The target is a STAS-like domain-containing protein from Gammaproteobacteria.

Target sequence: MNTIKVFELSGKNAVSIQGGRKLHEKIKDDLLAGRSVELDFEGVKIFASPFFNSSIGVFIKDIPIQTLMQRLEVKNLEQNGKELLNHVIDNAIRYYKSEGSIKNAFDEDPSEH

Starting antibody Fv, with heavy (HC) and light (LC) chains each numbered sequentially: VH: QVQLKQSDAELVKPGASVKISCKASGYASDGFNFHWVKQKPEQGLDWIGYIALFIGFIKYNEKFKDKVTLTADKSSSTASMHLNSLTSEDSAVYFCKRNEGGTAYWGQGTTLTVSS VL: DILMTQSHKFMSTSVGDRVSITCKASQDVGDDVAWYQQKPGRSPKVLIYSASNRQTGVPDRFTGSGSGTDFTLTISNVQSEDLTDYFCQQYGNHQETFGVGTKLELK

Computed backbone of the complex, before any changes:
Amino acid sequence: MNTIKVFELSGKNAVSIQGGRKLHEKIKDDLLAGRSVELDFEGVKIFASPFFNSSIGVFIKDIPIQTLMQRLEVKNLEQNGKELLNHVIDNAIRYYKSEGSIKNAFDEDPSEH
Amino acid sequence: QVQLKQSDAELVKPGASVKISCKASGYASDGFNFHWVKQKPEQGLDWIGYIALFIGFIKYNEKFKDKVTLTADKSSSTASMHLNSLTSEDSAVYFCKRNEGGTAYWGQGTTLTVSS
Amino acid sequence: DILMTQSHKFMSTSVGDRVSITCKASQDVGDDVAWYQQKPGRSPKVLIYSASNRQTGVPDRFTGSGSGTDFTLTISNVQSEDLTDYFCQQYGNHQETFGVGTKLELK
Repeated sequence: MNTIKVFELSGKNAVSIQGGRKLHEKIKDDLLAGRSVELDFEGVKIFASPFFNSSIGVFIKDIPIQTLMQRLEVKNLEQNGKELLNHVIDNAIRYYKSEGSIKNAFDEDPSEH
Repeated sequence: QVQLKQSDAELVKPGASVKISCKASGYASDGFNFHWVKQKPEQGLDWIGYIALFIGFIKYNEKFKDKVTLTADKSSSTASMHLNSLTSEDSAVYFCKRNEGGTAYWGQGTTLTVSS
Repeated sequence: DILMTQSHKFMSTSVGDRVSITCKASQDVGDDVAWYQQKPGRSPKVLIYSASNRQTGVPDRFTGSGSGTDFTLTISNVQSEDLTDYFCQQYGNHQETFGVGTKLELK
């Protein structure tokens, strides 16, 4: 199991899309290959949705939530960070379910040829 | 589709504690939050809180934080609600609920009767 | 806490009528409102989600409208099985709140 110290990537503030993309790139190959990853948030104090969306939320497109829950462990995340991450994941599930419906409609529309 | 099966009705004495369970089954689930709702006929529906299985997060409605403890077991897909120090005000139907893709799935409800 | 206020606890109607049940949020909730039907002894049933989206299997006579703070459930051509309870609910901030409900009954 690979443990990533998020503080070493983002510092105290886990808030930016770019910071989230850095974390995503660090973990995507392991998670997509079926390996477990642990994220350690010790020292990280400020959180925003762009960071969690670009680091973790985007996995919902390709990985079912039950599978993601089995592969991805999170520790030392403060309560407000936990709540925000949960919100981001819930929104991602709703978003990608809606996107799937839209993609199916567009895939069946011959007028786009 | 989600099926939520709740434990049977309870008749208990004031001052006791009770555990109400909710087991999820029969789905390729995308949901990971269990919500709990209290219903009394004259008072409508009160949201109690939720437990998030992925991150281990629990949020309580402030009204219930001293009455209720939420727990969950990932391996059995079972959420439980523990109510303590029961009074007649706790007599109600309690529902578990999971939100899925813009809609919600509800358990059948568990009737709790607190009677001296 | 976001309060969801249904202005009428009871509404009287006749089969075939059109009725509108209103719900007001104390703060802007966007479109994050659901409408439920509940029959005695049963669990709530989702009729409308996201303010205006009809749940699969719900008859066309049920429509939802509104956004922000003011929401309406409209039942056209009321049927006898519609004479039951209706609730609004907001779900926009992970704290869910419900209206007290409106009982639709025969005039």

Every structure and binding change here is a computed prediction, not a measurement.

## Variant 1: CDR-H1

Does HC p.Ala28Ile damage the starting design's predicted binding?

It doesn't; predicted binding improves, and this becomes the working design. Ala28 has no steady contact, whereas the longer isoleucine brushes target Gln66. Indirect effects may matter more: HC Asn33 gains a hydrogen bond to target Asn86, and HC Ala52 and Phe54 gain packing against target Asn86 and Ile65, respectively.

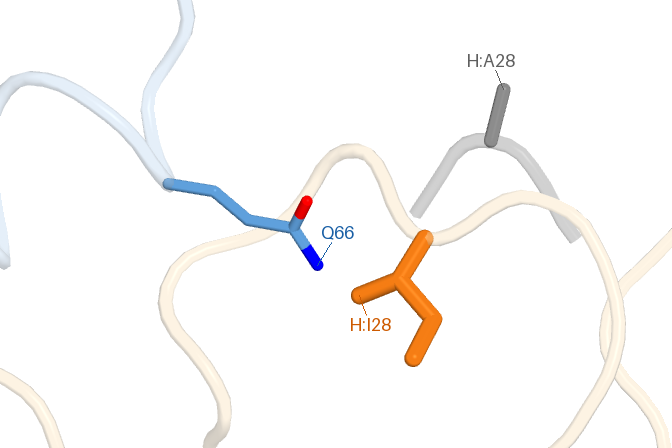
HC p.Ala28Ile near target Gln66, overlaid on the new pose, with the old side chain gray, the new orange and target residues blue. These views use one predicted model apiece and draw its polar contacts as dashes; the text goes by what most predictions agree on, which may be fewer bonds.

## Variant 2: CDR-H1

Do HC p.Ser29Trp and p.Asp30Ile undermine the working design?

Yes, predicted binding weakens, and both are dropped. Despite its bulk, Trp29 only grazes target Ile65 and Ile93, as serine did. Ile30 settles against target Ile65, but HC Phe54 loses that contact and HC Asn33 loses a hydrogen bond to target Asp90. The added bulk may displace useful neighbors.

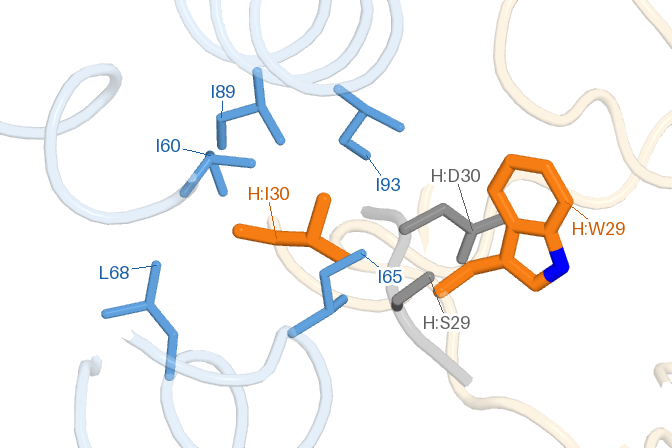
HC p.Ser29Trp and p.Asp30Ile near target Ile65 and Ile93, overlaid on the new pose.

## Variant 3: CDR-H2 and CDR-L3

True or false: a variant with HC p.Phe54Tyr, HC p.Phe57Leu and LC p.His94Tyr binds about as well as the working design?

False; it is predicted to bind far worse and is discarded. In the working design, Phe54 meets target Ile65, Leu68, Met69 and Ile89, Phe57 covers target Gln79, Lys82 and Glu83, and His94 contributes little. The variant cannot be placed reliably, though a hydroxyl might be unwelcome in Phe54's greasy surroundings.

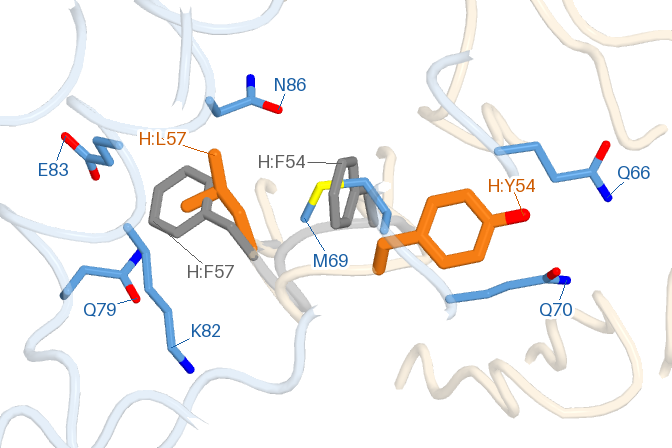
HC p.Phe54Tyr and p.Phe57Leu with target Met69, Gln79, Lys82 and Glu83.

## Variant 4: CDR-H2

Which binds more tightly, the working design or a variant with HC p.Phe54Leu and p.Phe57Tyr?

The working design, by prediction, so it stays. The smaller Leu54 no longer reaches target Ile65. Tyr57 keeps phenylalanine's contacts and adds target Asn86, but HC Asn33 loses its hydrogen bonds to target Asn86 and Asp90. Either mutation could be responsible.

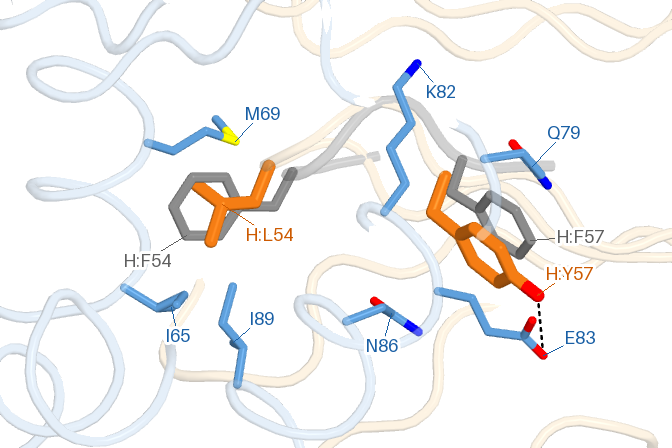
HC p.Phe54Leu and p.Phe57Tyr with target Ile65, Met69, Lys82 and Asn86.

## Variant 5: CDR-H1 and CDR-H2

Will a variant with HC p.Ile28Leu, p.Asp30Ala and p.Ile55Met bind worse?

Yes, far worse in the model, and none is kept. Leu28 loses target Gln66, which Ala30 now skims instead of Ile65 and Ile93. Met55 retains target Leu85 but trades Lys82 and Ile89 for Val74. The whole pose shifts, perhaps because flexible methionine anchors it less well than isoleucine.

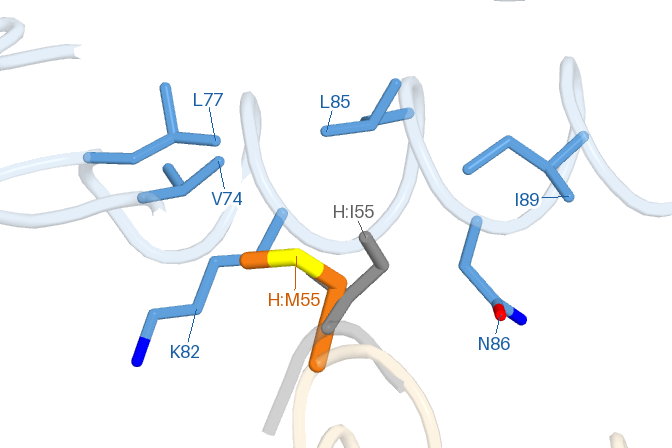
HC p.Ile55Met among target Val74, Lys82, Leu85 and Ile89.

## Variant 6: CDR-H2

Does HC p.Ala52Ile damage binding?

It does; predicted binding suffers greatly, and alanine stays. Ala52 sits against target Asn86, while the isoleucine variant finds no dependable pose. A branched, nonpolar side chain probably crowds that amide without offering a hydrogen bond.

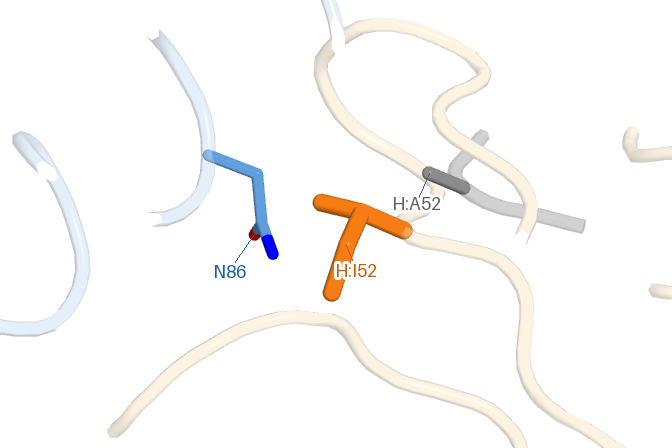
HC p.Ala52Ile beside target Asn86.

## Variant 7: CDR-H1

Does HC p.Asn33His undermine the working design?

No, predicted binding improves, and histidine is adopted. Asparagine hydrogen-bonds to target Asn86 and Asp90; histidine keeps only the Asn86 bond. HC Phe57 gains contact with target Asn86, while salt bridges to target Glu83 and Lys97 disappear. The contacts don't readily explain the gain, though a rigid ring may hold its bond more steadily.

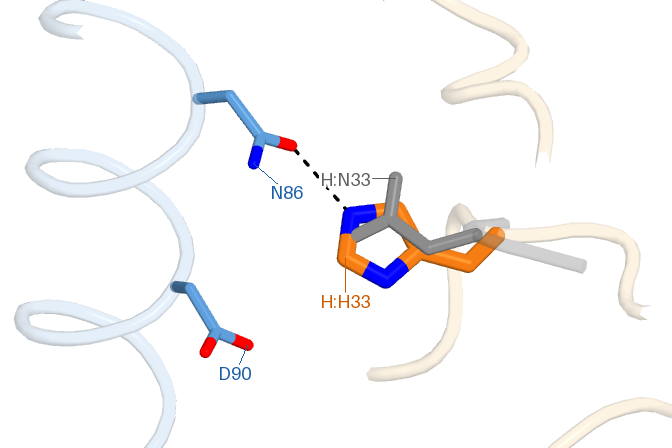
HC p.Asn33His with target Asn86 and Asp90.

## Variant 8: CDR-H1 and CDR-L1

True or false: HC p.Ser29Lys with LC p.Val29Ile leaves binding about the same?

False; the variant is predicted to bind better, and both carry forward. HC Lys29 grazes target Pro64 as well as the Ile65 that serine reached, while LC position 29 stays off the target. HC Tyr27 and Phe32 gain contacts with target Gln66 and Asn86, respectively, suggesting the loop settles differently.

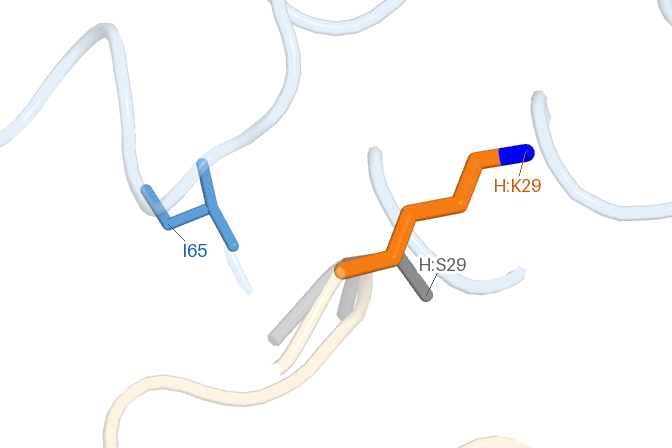
HC p.Ser29Lys near target Ile65.

## Variant 9: CDR-H1 and CDR-H2

Which binds more tightly, the working design or a variant with HC p.Asp30His and p.Leu53Phe?

The model favors the working design, which stays. His30 keeps target Ile93 and adds Lys97, but gives up a negative charge near that lysine. Phe53 meets only target Met69, as leucine did, and may crowd out framework HC Lys74, which loses its packing there.

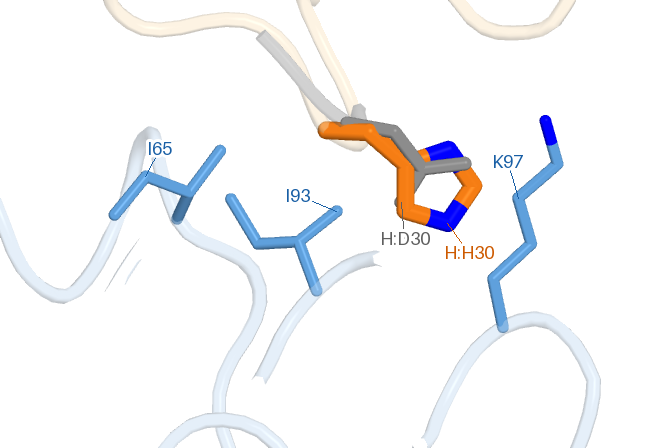
HC p.Asp30His with target Ile65, Ile93 and Lys97.

## Variant 10: CDR-H2

Will a variant with HC p.Ala52Pro, p.Phe54His and p.Ile58Val bind worse?

Yes, predicted binding is far worse, and all are dropped. Ala52 and Ile58 have only light contacts, but Phe54 nestles among target Met69, Leu72, Val74 and Ile89. No trustworthy pose emerges. Polar histidine may suit that patch poorly, or proline may distort the loop.

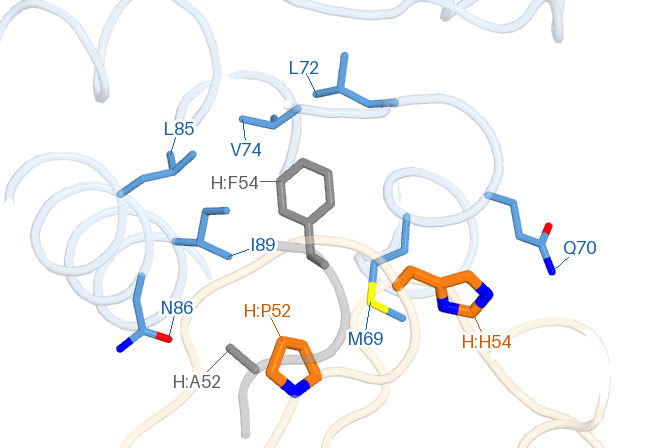
HC p.Ala52Pro and p.Phe54His, laid onto the earlier pose, with target Met69, Leu72, Asn86 and Ile89.

## Variant 11: CDR-H1, CDR-H2 and CDR-L3

Do HC p.Phe32Ile, HC p.Tyr50Thr and LC p.His94Phe damage binding?

They do, severely in the model, and none is kept. Phe32 spans target Ile65, Asn86, Ile89, Asp90 and Ile93, Tyr50 hydrogen-bonds to target Asn86, and His94 skims target His87. The variant's placement is uncertain, but threonine is probably too short to replace tyrosine's bond.

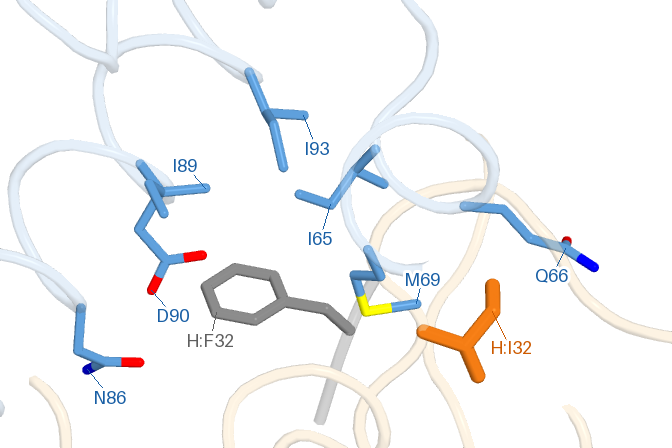
HC p.Phe32Ile, laid onto the earlier pose, with target Ile65, Ile89 and Ile93.

## Variant 12: CDR-H2, CDR-H3 and CDR-L3

Do HC p.Ala52Asn, HC p.Ala104Gln and LC p.Asn93Ser undermine the working design?

No, they build on its predicted binding, and all are adopted. Asn52 turns alanine's faint contact with target Asn86 into a hydrogen bond, a polar match that isoleucine could not offer. The other two positions stay off the target, so Asn52 is the likeliest contributor, though it is not tested alone. The HC Gly101 backbone also gains a bond to target Lys97.

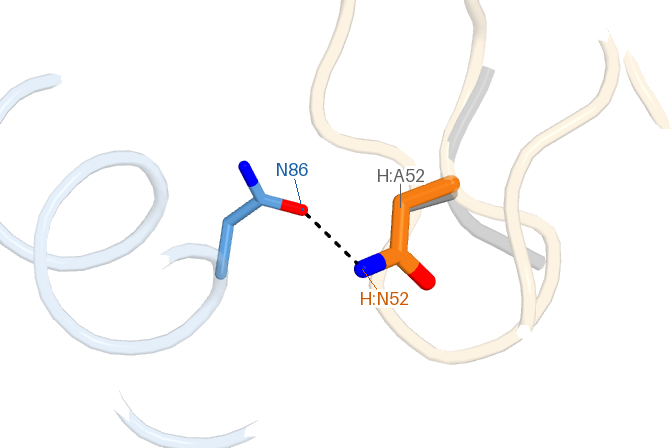
HC p.Ala52Asn beside target Asn86.

## Variant 13: CDR-H2

True or false: HC p.Tyr50Asn leaves binding about the same?

False; predicted binding is far worse, so tyrosine stays. Asparagine loses the hydrogen bond to target Asn86. HC His33 loses its own bond there, and the salt bridge from LC Asp32 to target Arg94 breaks. Polarity without tyrosine's reach seems insufficient.

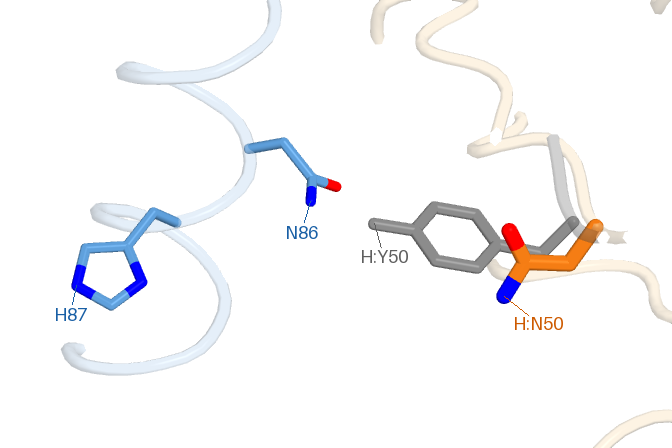
HC p.Tyr50Asn with target Asn86 and His87.

## Variant 14: CDR-H2 and CDR-H3

Which binds more tightly, the working design or a variant with HC p.Leu53Tyr, p.Phe54Tyr and p.Gly101Tyr?

The working design, by a wide predicted margin, so it stays. Tyr53 still meets only target Met69, Tyr54 loses target Leu68 and Leu72, and Tyr101 trades glycine's backbone bond to target Lys97 for glancing contacts. The hydrophobic patch again seems to resist a polar ring, though all three mutations could contribute.

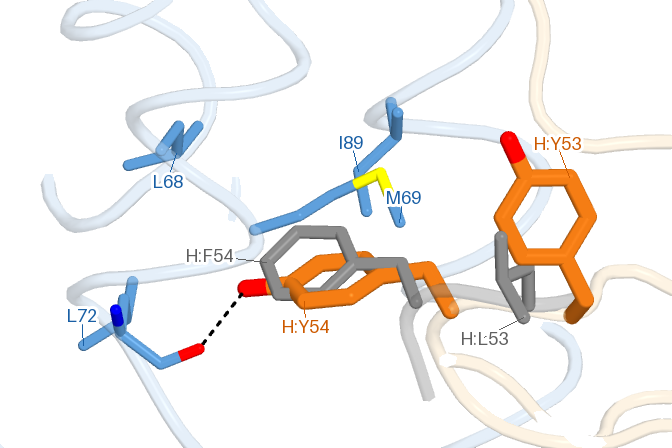
HC p.Leu53Tyr and p.Phe54Tyr with target Leu68, Met69, Leu72 and Ile89.

## Variant 15: CDR-H2

Will the HC p.Phe57Thr variant bind worse?

Yes, far worse by prediction, and phenylalanine stays. Its ring lies across target Gln79, Lys82, Glu83 and Asn86; threonine loses the first and only brushes the rest. HC Tyr50's bond to target Asn86 also goes. This surface is polar, but its side-chain carbons apparently reward a broad, flat partner.

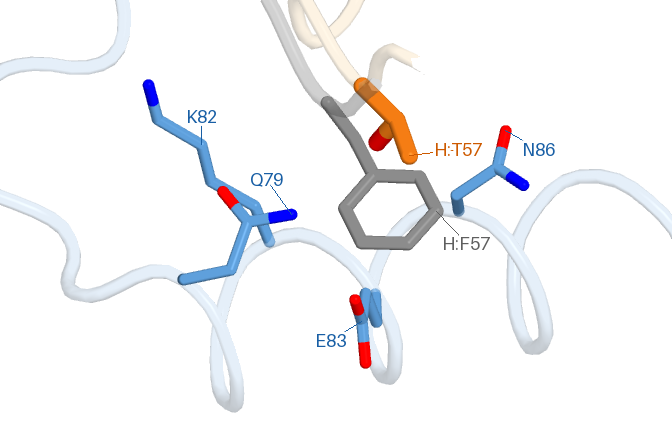
HC p.Phe57Thr with target Gln79, Lys82, Glu83 and Asn86.

## Variant 16: CDR-H1, CDR-L1 and CDR-L3

Do HC p.Phe32Leu, LC p.Val33Leu and LC p.His94Leu damage binding?

They don't; predicted binding improves, and all carry forward. HC Leu32 keeps target Ile65 and Ile93 but releases Met69 and Ile89, and HC Ile55 picks up the latter. LC Leu94 keeps target Asp90 but loses His87, while LC position 33 stays off the target. The LC Tyr91 backbone gains a hydrogen bond to target Arg94. Repacking may explain the gain, but no mutation is isolated.

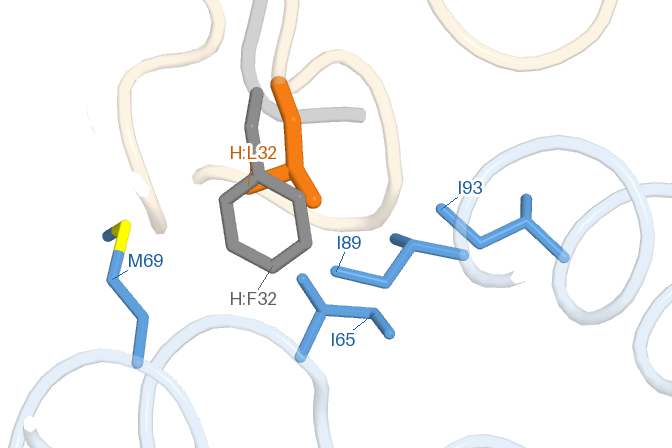
HC p.Phe32Leu with target Ile65, Met69, Ile89 and Ile93.

## Variant 17: CDR-H1

Does HC p.His33Ile undermine the working design?

Yes, predicted binding weakens, and histidine stays. Isoleucine only grazes target Asn86 and cannot hydrogen-bond to it as histidine and asparagine did. HC Tyr27 and Ile28 also lose target Gln66. This position appears to need a polar side chain.

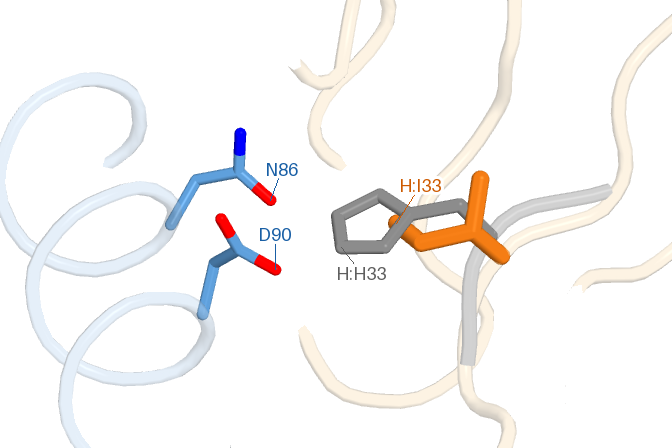
HC p.His33Ile with target Asn86 and Asp90.

## What the predictions favor

Variant 16 is the best overall, with a confidently modelled interface and far better predicted binding than the start. It carries HC p.Ala28Ile, p.Ser29Lys, p.Phe32Leu, p.Asn33His, p.Ala52Asn and p.Ala104Gln, plus LC p.Val29Ile, p.Val33Leu, p.Asn93Ser and p.His94Leu.

Final sequence: VH: QVQLKQSDAELVKPGASVKISCKASGYIKDGLHFHWVKQKPEQGLDWIGYINLFIGFIKYNEKFKDKVTLTADKSSSTASMHLNSLTSEDSAVYFCKRNEGGTQYWGQGTTLTVSS VL: DILMTQSHKFMSTSVGDRVSITCKASQDIGDDLAWYQQKPGRSPKVLIYSASNRQTGVPDRFTGSGSGTDFTLTISNVQSEDLTDYFCQQYGSLQETFGVGTKLELK

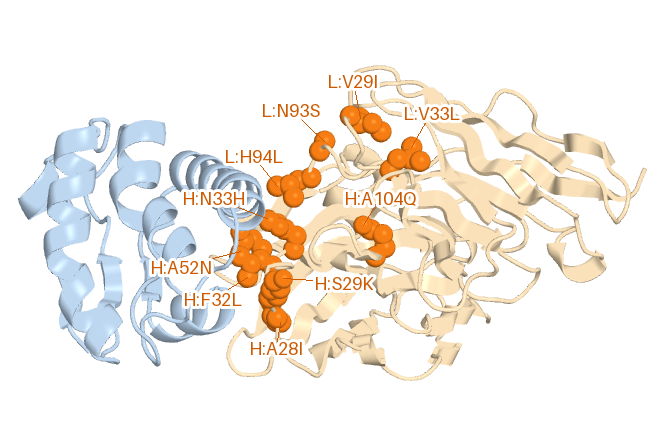
The final complex, with the target pale blue, the binder pale orange and changed side chains as orange spheres.

The predictions favor surrounding target Asn86 with hydrogen-bonding partners: a long tyrosine at HC 50, histidine at HC 33 and asparagine at HC 52. The target's hydrophobic patch of Ile65, Leu68, Met69, Leu72, Leu85, Ile89 and Ile93 suits HC Phe54, flanked by aliphatic Leu32, Leu53 and Ile55. HC Phe57 supplies a broad ring over target Gln79, Lys82 and Glu83. At the edges, HC Tyr27 and Ile28 meet target Gln66, while LC Asp32 and HC Lys74 pair with target Arg94 and Glu73, respectively.

The model disfavors isoleucine at HC 33 or 52 and short side chains at HC 50 or 57. Replacing HC Asp30, Leu53 or Phe54 also accompanies predicted losses every time, though always alongside other mutations, so those cautions are less certain.